# Shaping an antibody against ATG27

The antibody Fv studied here covers a patch of autophagy-related protein 27 (ATG27) that combines a basic, partly helical N-terminal segment, loops bearing acidic residues and strands bearing aromatic ones. All structures and outcomes described are model predictions, and none is an experimental measurement.

Target sequence: LKCANNRVLRKYHIDKHSAKKSVARDTPPSKTTEKWYVNPCEEHPADDIYDGCDKSDDICGIVMVDLPVFNKDPFVIKRIEATDMASFTATEESNALVLRYTGISWGQNMVAANIRYFCDKNSNEDEITSSIWANNDISIIIKGPSGCKK

Starting antibody: VH: QVQLVQSGAEVKKPGSSVKVSCKASGYTFTDYWMNWVRQAPGQGLEWIGIIWPGDSDTRYNAKFQGRVTITVDKSTTTAYMELSSLRSEDTAVYFCARLEFQGWTEAFDIWGQGTTVTVSS VL: DIQMTQSPSSLSASVGDRVTITCKASQSIRSYLNWYQQKPGKAPKFLIYKASSLQSGVPDRFSGSGSGTDFTLTISSLQPEDFATYFCQQYYSYPYTFGQGTKLEIK

Predicted structure:
Amino acid sequence: LKCANNRVLRKYHIDKHSAKKSVARDTPPSKTTEKWYVNPCEEHPADDIYDGCDKSDDICGIVMVDLPVFNKDPFVIKRIEATDMASFTATEESNALVLRYTGISWGQNMVAANIRYFCDKNSNEDEITSSIWANNDISIIIKGPSGCKK
Amino acid sequence: QVQLVQSGAEVKKPGSSVKVSCKASGYTFTDYWMNWVRQAPGQGLEWIGIIWPGDSDTRYNAKFQGRVTITVDKSTTTAYMELSSLRSEDTAVYFCARLEFQGWTEAFDIWGQGTTVTVSS
Amino acid sequence: DIQMTQSPSSLSASVGDRVTITCKASQSIRSYLNWYQQKPGKAPKFLIYKASSLQSGVPDRFSGSGSGTDFTLTISSLQPEDFATYFCQQYYSYPYTFGQGTKLEIK
């Protein structure tokens, strides 16, 4: 009942949506693809989540490398999952609902994730509009109904 | 000092109603969910329902829906649970319990002392 | 409703013993499980949240583990004051549900 009973989350329509996005980046001699899945309340998992993600993940990030000069199939180099093993907080900033996850392990590194939800009353779906790394921190912006107060 | 103090024991006849009170002190009443849980003699614990004192948002266990009403009085920091159409199987100790929550966790961290309700003819 | 099944229903052990109590959920509840201790005639006392985290003031001989459907409560060195009934409780979904309890008796 994380979303239903949380003092902050209970005020928002966050319990009914998930969001996915795939981002390709050129990293010569390779190409890198990042796939993101965000579903903090577990009530509406996507039917077609990425390989290596679990429908119960709050956040799943898959980083794949493609080496086209070697004619090799893409392979996963990094999988990041925020589950109930990570620390979680929800706060309000000026025009955003903010979910912060810390203590996400990847190898010997710790990853933090900040998910900012902005209200879009004209949309029926949450959309990931930005995914930006700064060191080991990932910042994700989502626009849609989840960021709208009840 | 955080505490929940409940009203005294009740003896009731079948078909009547009971209203148990739970006085909260030592914390901000409107910042925590309040719950009601009962325990029949020699039995386990059974959740009845939950209320947010700030706006009276309530949820009930479907087993009690239609017979139970949970309310609060913010001015006296007191929660109430009223159970109607009492039957002998409603004989139990009734507890109020504060729900603490943070991040991923929710727990009944503070409990009242319990109110024994006996339903007999 | 999520059913919580504890085993054993009762248990006898000596002071100093290591004791393990199990709790099984009828579906995955991730780590959304609490443990409570209840002595006769008293309200339950909160011990462990999120399957494995000890509440402040709880002796460190108590520990919890598990996720998904299978959970354990362990008392590493049983003390006389640990005589009680222990309940698991899930908070994954409404209604909140409790295990039927495990009565721990000191030999």

Numbering is sequential along each chain. Initially, heavy-chain Trp104 lies against target Lys2, Phe88 and Tyr101, while both chains surround target Asn5. Heavy-chain Asp55 and Asp57 pair with target Arg10, and light-chain Arg30 with target Glu42. Each trial is compared with the working design, the best so far.

## Trial 1: heavy-chain D31Q, light-chain S31F

Q: What do these larger side chains in CDR-H1 and CDR-L1 do?

A: They are expected to hurt and are dropped. Heavy-chain Asp31 only grazes target Arg7, as light-chain Ser31 does target Asp84. Losing a negative charge near arginine may matter, but the variant has no reliable pose to check.

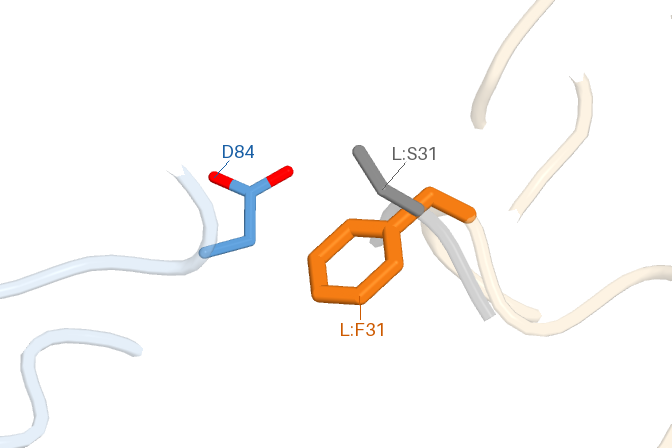
Light-chain S31F near target Asp84, with the old side chain gray, the new orange and the target residue blue. Only one of the repeated predictions is pictured each time, with dashes for its possible hydrogen bonds; the text follows the consensus of the predictions, so the two can differ.

## Trial 2: light-chain R30K/S31R

Q: How does CDR-L1 fare with two adjacent positive charges?

A: It ranks about level, so the starting design stays. Light-chain Arg30 originally forms a salt bridge with target Glu42. Lysine could do likewise, but the new contacts are uncertain.

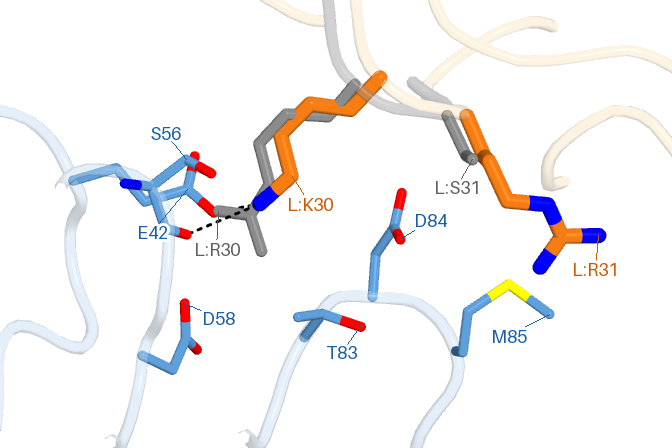
Light-chain R30K/S31R with target Glu42, Ser56, Asp84 and Met85.

## Trial 3: light-chain S31R

Q: What happens with S31R alone?

A: Predicted affinity is higher, and the mutation is kept. Where serine scarcely reaches target Asp84, arginine rests against both Asp84 and Met85. Its length and positive charge plausibly suit this acidic loop, although no salt bridge appears.

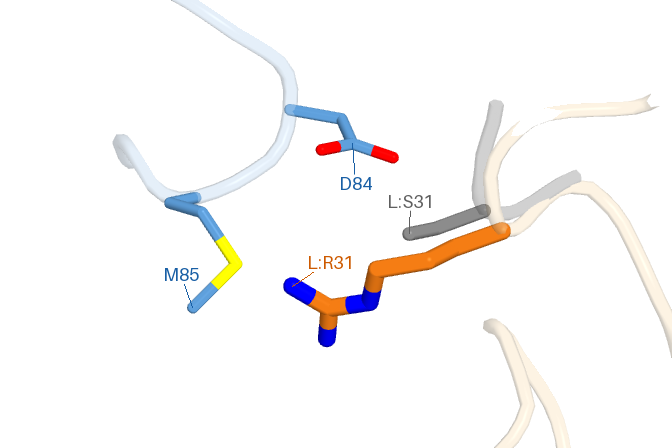
Light-chain S31R beside target Asp84 and Met85.

## Trial 4: heavy-chain D57W/F101N

Q: What follows when CDR-H2 gains an aromatic residue and CDR-H3 loses one?

A: The variant scores far below the working design and is discarded. The mutations remove heavy-chain Asp57's salt bridge to target Arg10 and the Phe101 ring that covers target Lys2, Asn5 and Asn6. Either loss could contribute, and the new complex cannot be modelled confidently.

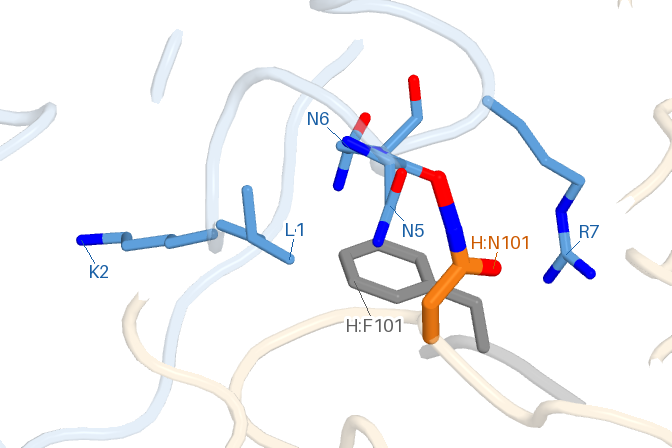
Heavy-chain F101N with target Lys2, Asn5 and Asn6.

## Trial 5: heavy-chain W33T/G103L

Q: How does shrinking a CDR-H1 residue while enlarging one in CDR-H3 turn out?

A: It is computed to be strongly unfavorable, so neither mutation stays. Heavy-chain Trp33 hydrogen-bonds to the backbone of target Asn5 and lies against Asn5 and Arg10. Heavy-chain Gly103 skims target Lys2 and Phe88. Threonine may leave a gap or leucine may crowd the site, but no dependable pose distinguishes these possibilities.

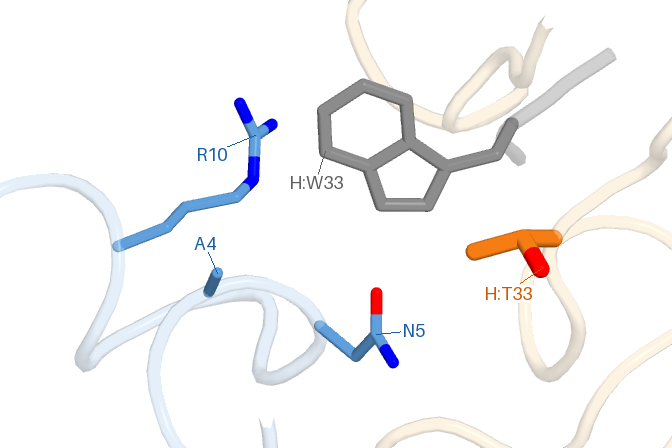
Heavy-chain W33T with target Ala4, Asn5 and Arg10.

## Trial 6: heavy-chain Q102E, light-chain R30K

Q: What comes of pairing an extra acid in CDR-H3 with lysine in CDR-L1?

A: The pair ranks higher and joins the working design. Light-chain Lys30 keeps the salt bridge to target Glu42 but loses touch with Ser56, and heavy-chain Trp33 parts from target Arg10. Heavy-chain residue 102 makes no lasting contact before or after, so contacts do not explain the gain.

However, only Q102E separates this variant from that of trial 2, which points to the glutamate. Attraction to the target's basic segment is one possible reason.

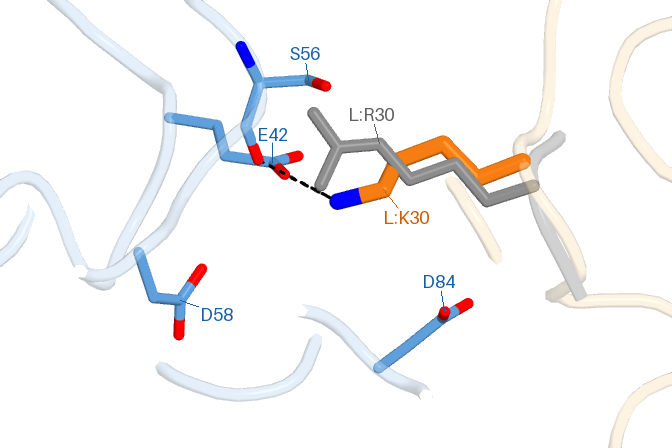
Light-chain R30K with target Glu42 and Ser56.

## Trial 7: heavy-chain I50Q/G54Y

Q: What is the effect of introducing an amide and a ring into CDR-H2?

A: Predicted affinity is much lower, and the working design stands. Neither original residue steadily touches the target, and the variant's placement is uncertain. Replacing glycine with bulky tyrosine might distort the loop that engages target Arg10.

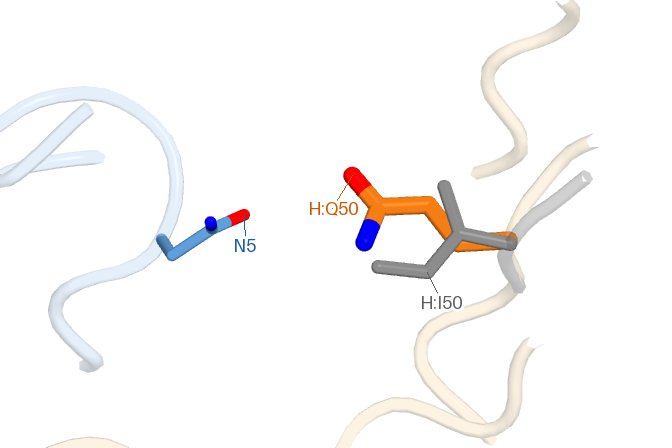
Heavy-chain I50Q near target Asn5.

## Trial 8: heavy-chain F101I, light-chain K30R

Q: How does isoleucine in CDR-H3 perform with arginine restored in CDR-L1?

A: The combination scores about the same and is not adopted. Heavy-chain Ile101 retains contact with target Asn5 but loses Asn6 and Arg7. Light-chain Arg30 adds a hydrogen bond to the backbone of target Ser56, light-chain Tyr32 adds one to target Glu42, and heavy-chain Trp33 regains target Arg10. Gains and losses may cancel.

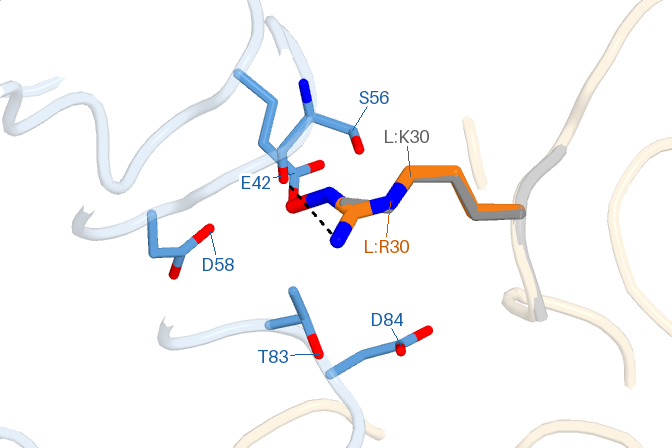
Light-chain K30R with target Glu42 and Ser56.

## Trial 9: heavy-chain E102S, light-chain K30R/R31S

Q: What if CDR-L1 returns to its starting sequence and serine replaces heavy-chain Glu102?

A: The variant ranks far lower and is set aside. It gives up light-chain Arg31, which touches target Asp84 and Met85, along with the glutamate implicated in trial 6. Without a trustworthy pose or separate variants, the cost cannot be assigned to one mutation.

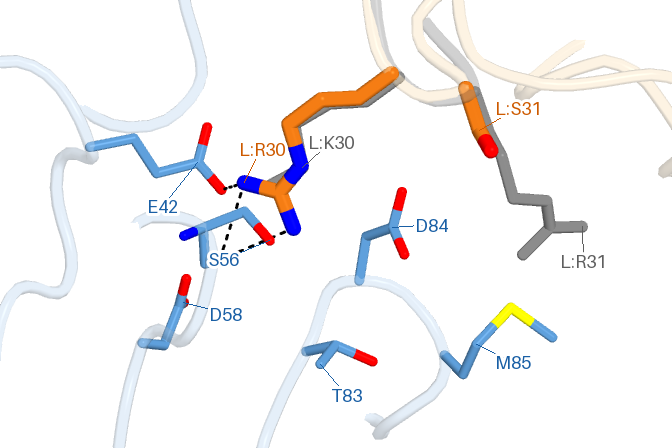
Light-chain K30R/R31S with target Glu42, Asp84 and Met85.

## Trial 10: heavy-chain I50Q, light-chain S53T

Q: How does I50Q fare alongside a conservative CDR-L2 mutation?

A: Predicted affinity is essentially unchanged, as is the working design. Unlike isoleucine, heavy-chain Gln50 hydrogen-bonds to target Asn5, while light-chain residue 53 remains out of contact. Elsewhere, heavy-chain Phe101 loses target Asn5 and light-chain Arg31 loses target Met85. Glutamine is tolerated here, making G54Y the likelier source of the drop in trial 7.

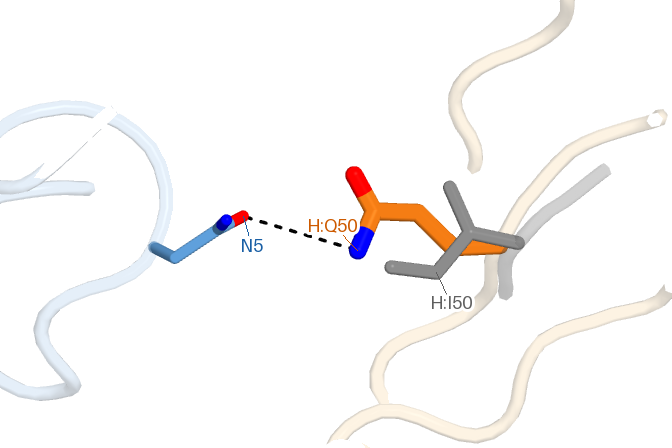
Heavy-chain I50Q beside target Asn5.

## Trial 11: heavy-chain I50Q/F101V/I110Y, light-chain K30R

Q: What results from changing CDR-H2, CDR-H3 and CDR-L1 together?

A: The variant scores above the working design and replaces it. Heavy-chain Gln50 brushes target Asn5, and the smaller Val101 keeps target Asn5 and Asn6 while releasing Arg7. Heavy-chain residue 110 has no steady contact in either form. Light-chain Arg30 reaches target Ser56 while still pairing with Glu42.

Heavy-chain Arg59 also gains a hydrogen bond to the backbone of target Ala4, though it nears the like-charged Arg10. The overall fit may improve, but no single mutation can take the credit.

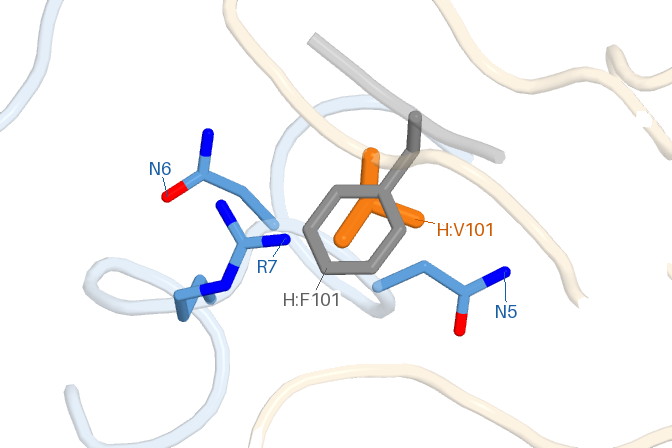
Heavy-chain F101V with target Asn5, Asn6 and Arg7.

## Trial 12: heavy-chain V101I/A107Y, light-chain R31S

Q: What does adding bulk to CDR-H3 while trimming CDR-L1 do?

A: It is computed to be roughly neutral and is not retained. Heavy-chain Ile101 covers target Asn5 and Asn6 as valine does, and heavy-chain Tyr107, like alanine, finds no regular partner. Light-chain Ser31 loses arginine's now glancing contacts with target Asp84 and Met85.

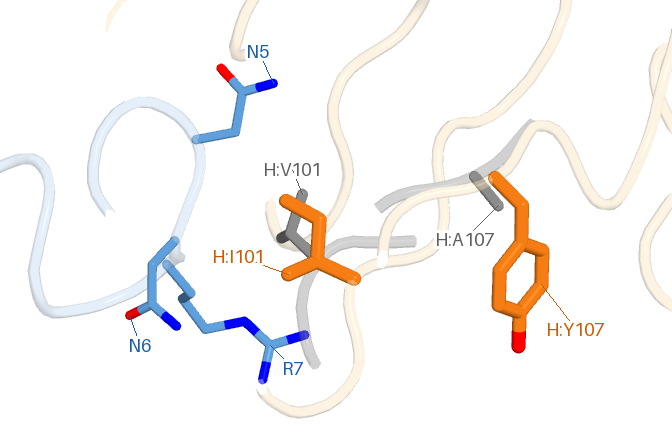
Heavy-chain V101I/A107Y with target Asn5, Asn6 and Arg7.

## Trial 13: heavy-chain A107Y, light-chain R31S

Q: How do these mutations fare with heavy-chain Val101 left in place?

A: They rank about even with the working design, which stays. Neither new side chain holds a target contact. Light-chain Lys50 picks up target Met85, and heavy-chain Leu99 replaces Glu106 in packing against target Asn5. Such adjustments may explain why light-chain Arg31 seems dispensable in this setting.

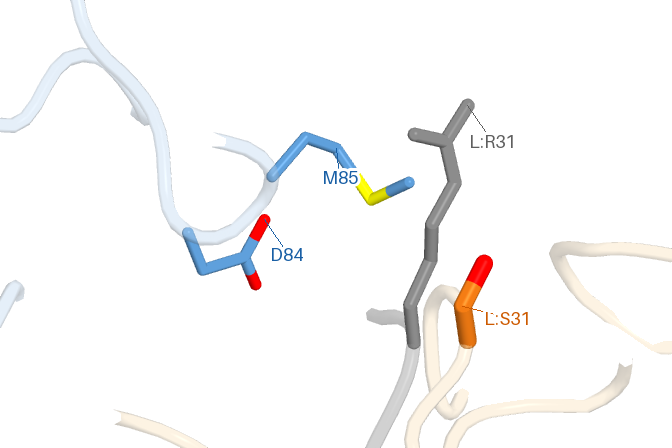
Light-chain R31S near target Asp84 and Met85.

## Trial 14: heavy-chain W104Q

Q: What happens when this CDR-H3 tryptophan becomes glutamine?

A: The mutation is expected to hurt and is rejected. Glutamine still touches target Lys2, Asp84 and Phe88, and gains hydrogen bonds to target Asp58 and the Thr83 backbone. It loses packing against target Thr83 and Tyr101 and the bond to the Ala86 backbone. The new polar contacts apparently cannot replace the broad indole ring.

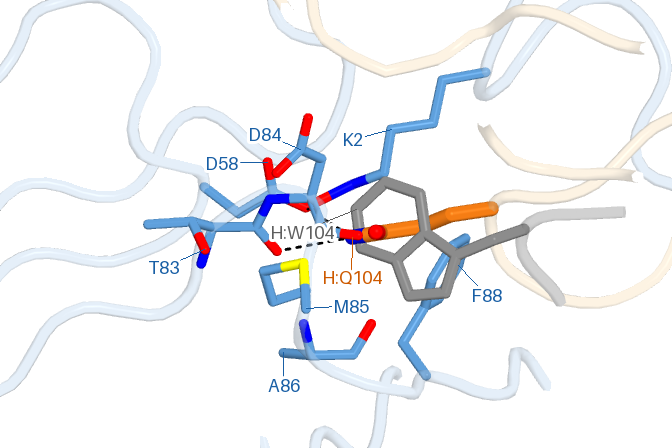
Heavy-chain W104Q with target Lys2, Asp58, Thr83, Ala86 and Phe88.

## The final design

The best design comes from trial 11 and ranks far higher than the start, with moderate confidence in its predicted interface. It carries heavy-chain I50Q/F101V/Q102E/I110Y and light-chain S31R.

Final antibody: VH: QVQLVQSGAEVKKPGSSVKVSCKASGYTFTDYWMNWVRQAPGQGLEWIGQIWPGDSDTRYNAKFQGRVTITVDKSTTTAYMELSSLRSEDTAVYFCARLEVEGWTEAFDYWGQGTTVTVSS VL: DIQMTQSPSSLSASVGDRVTITCKASQSIRRYLNWYQQKPGKAPKFLIYKASSLQSGVPDRFSGSGSGTDFTLTISSLQPEDFATYFCQQYYSYPYTFGQGTKLEIK

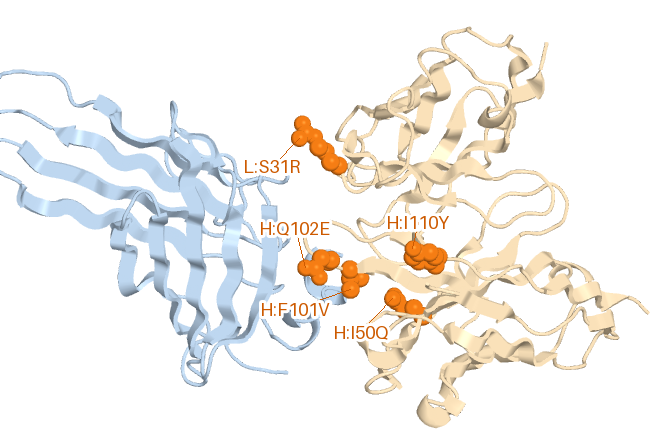
The final complex, with the target pale blue, the antibody pale orange and side chains that differ from the start as orange spheres.

## What this target wants

The predictions favor tryptophan at heavy-chain 104, against target Phe88 and Tyr101, and a hydrophobic residue at heavy-chain 101 that need not be aromatic. Heavy-chain Trp33 and Glu106 and light-chain Tyr94 and Tyr96 supply hydrogen bonds around target Asn5.

They also favor complementary charges. Heavy-chain Asp55 and Asp57 meet target Arg10, and arginine or lysine at light-chain 30 meets target Glu42. In the final model, heavy-chain Glu100 and Glu102 pair with target Arg7. Light-chain Arg31 near target Asp84 is expected to help in some backgrounds.

Avoid trading heavy-chain Trp104 for glutamine. More tentatively, since the evidence comes from combined mutations, the predictions discourage small polar residues at heavy-chain 33, 101 and 102, and bulky ones at heavy-chain 54, 57 and 103.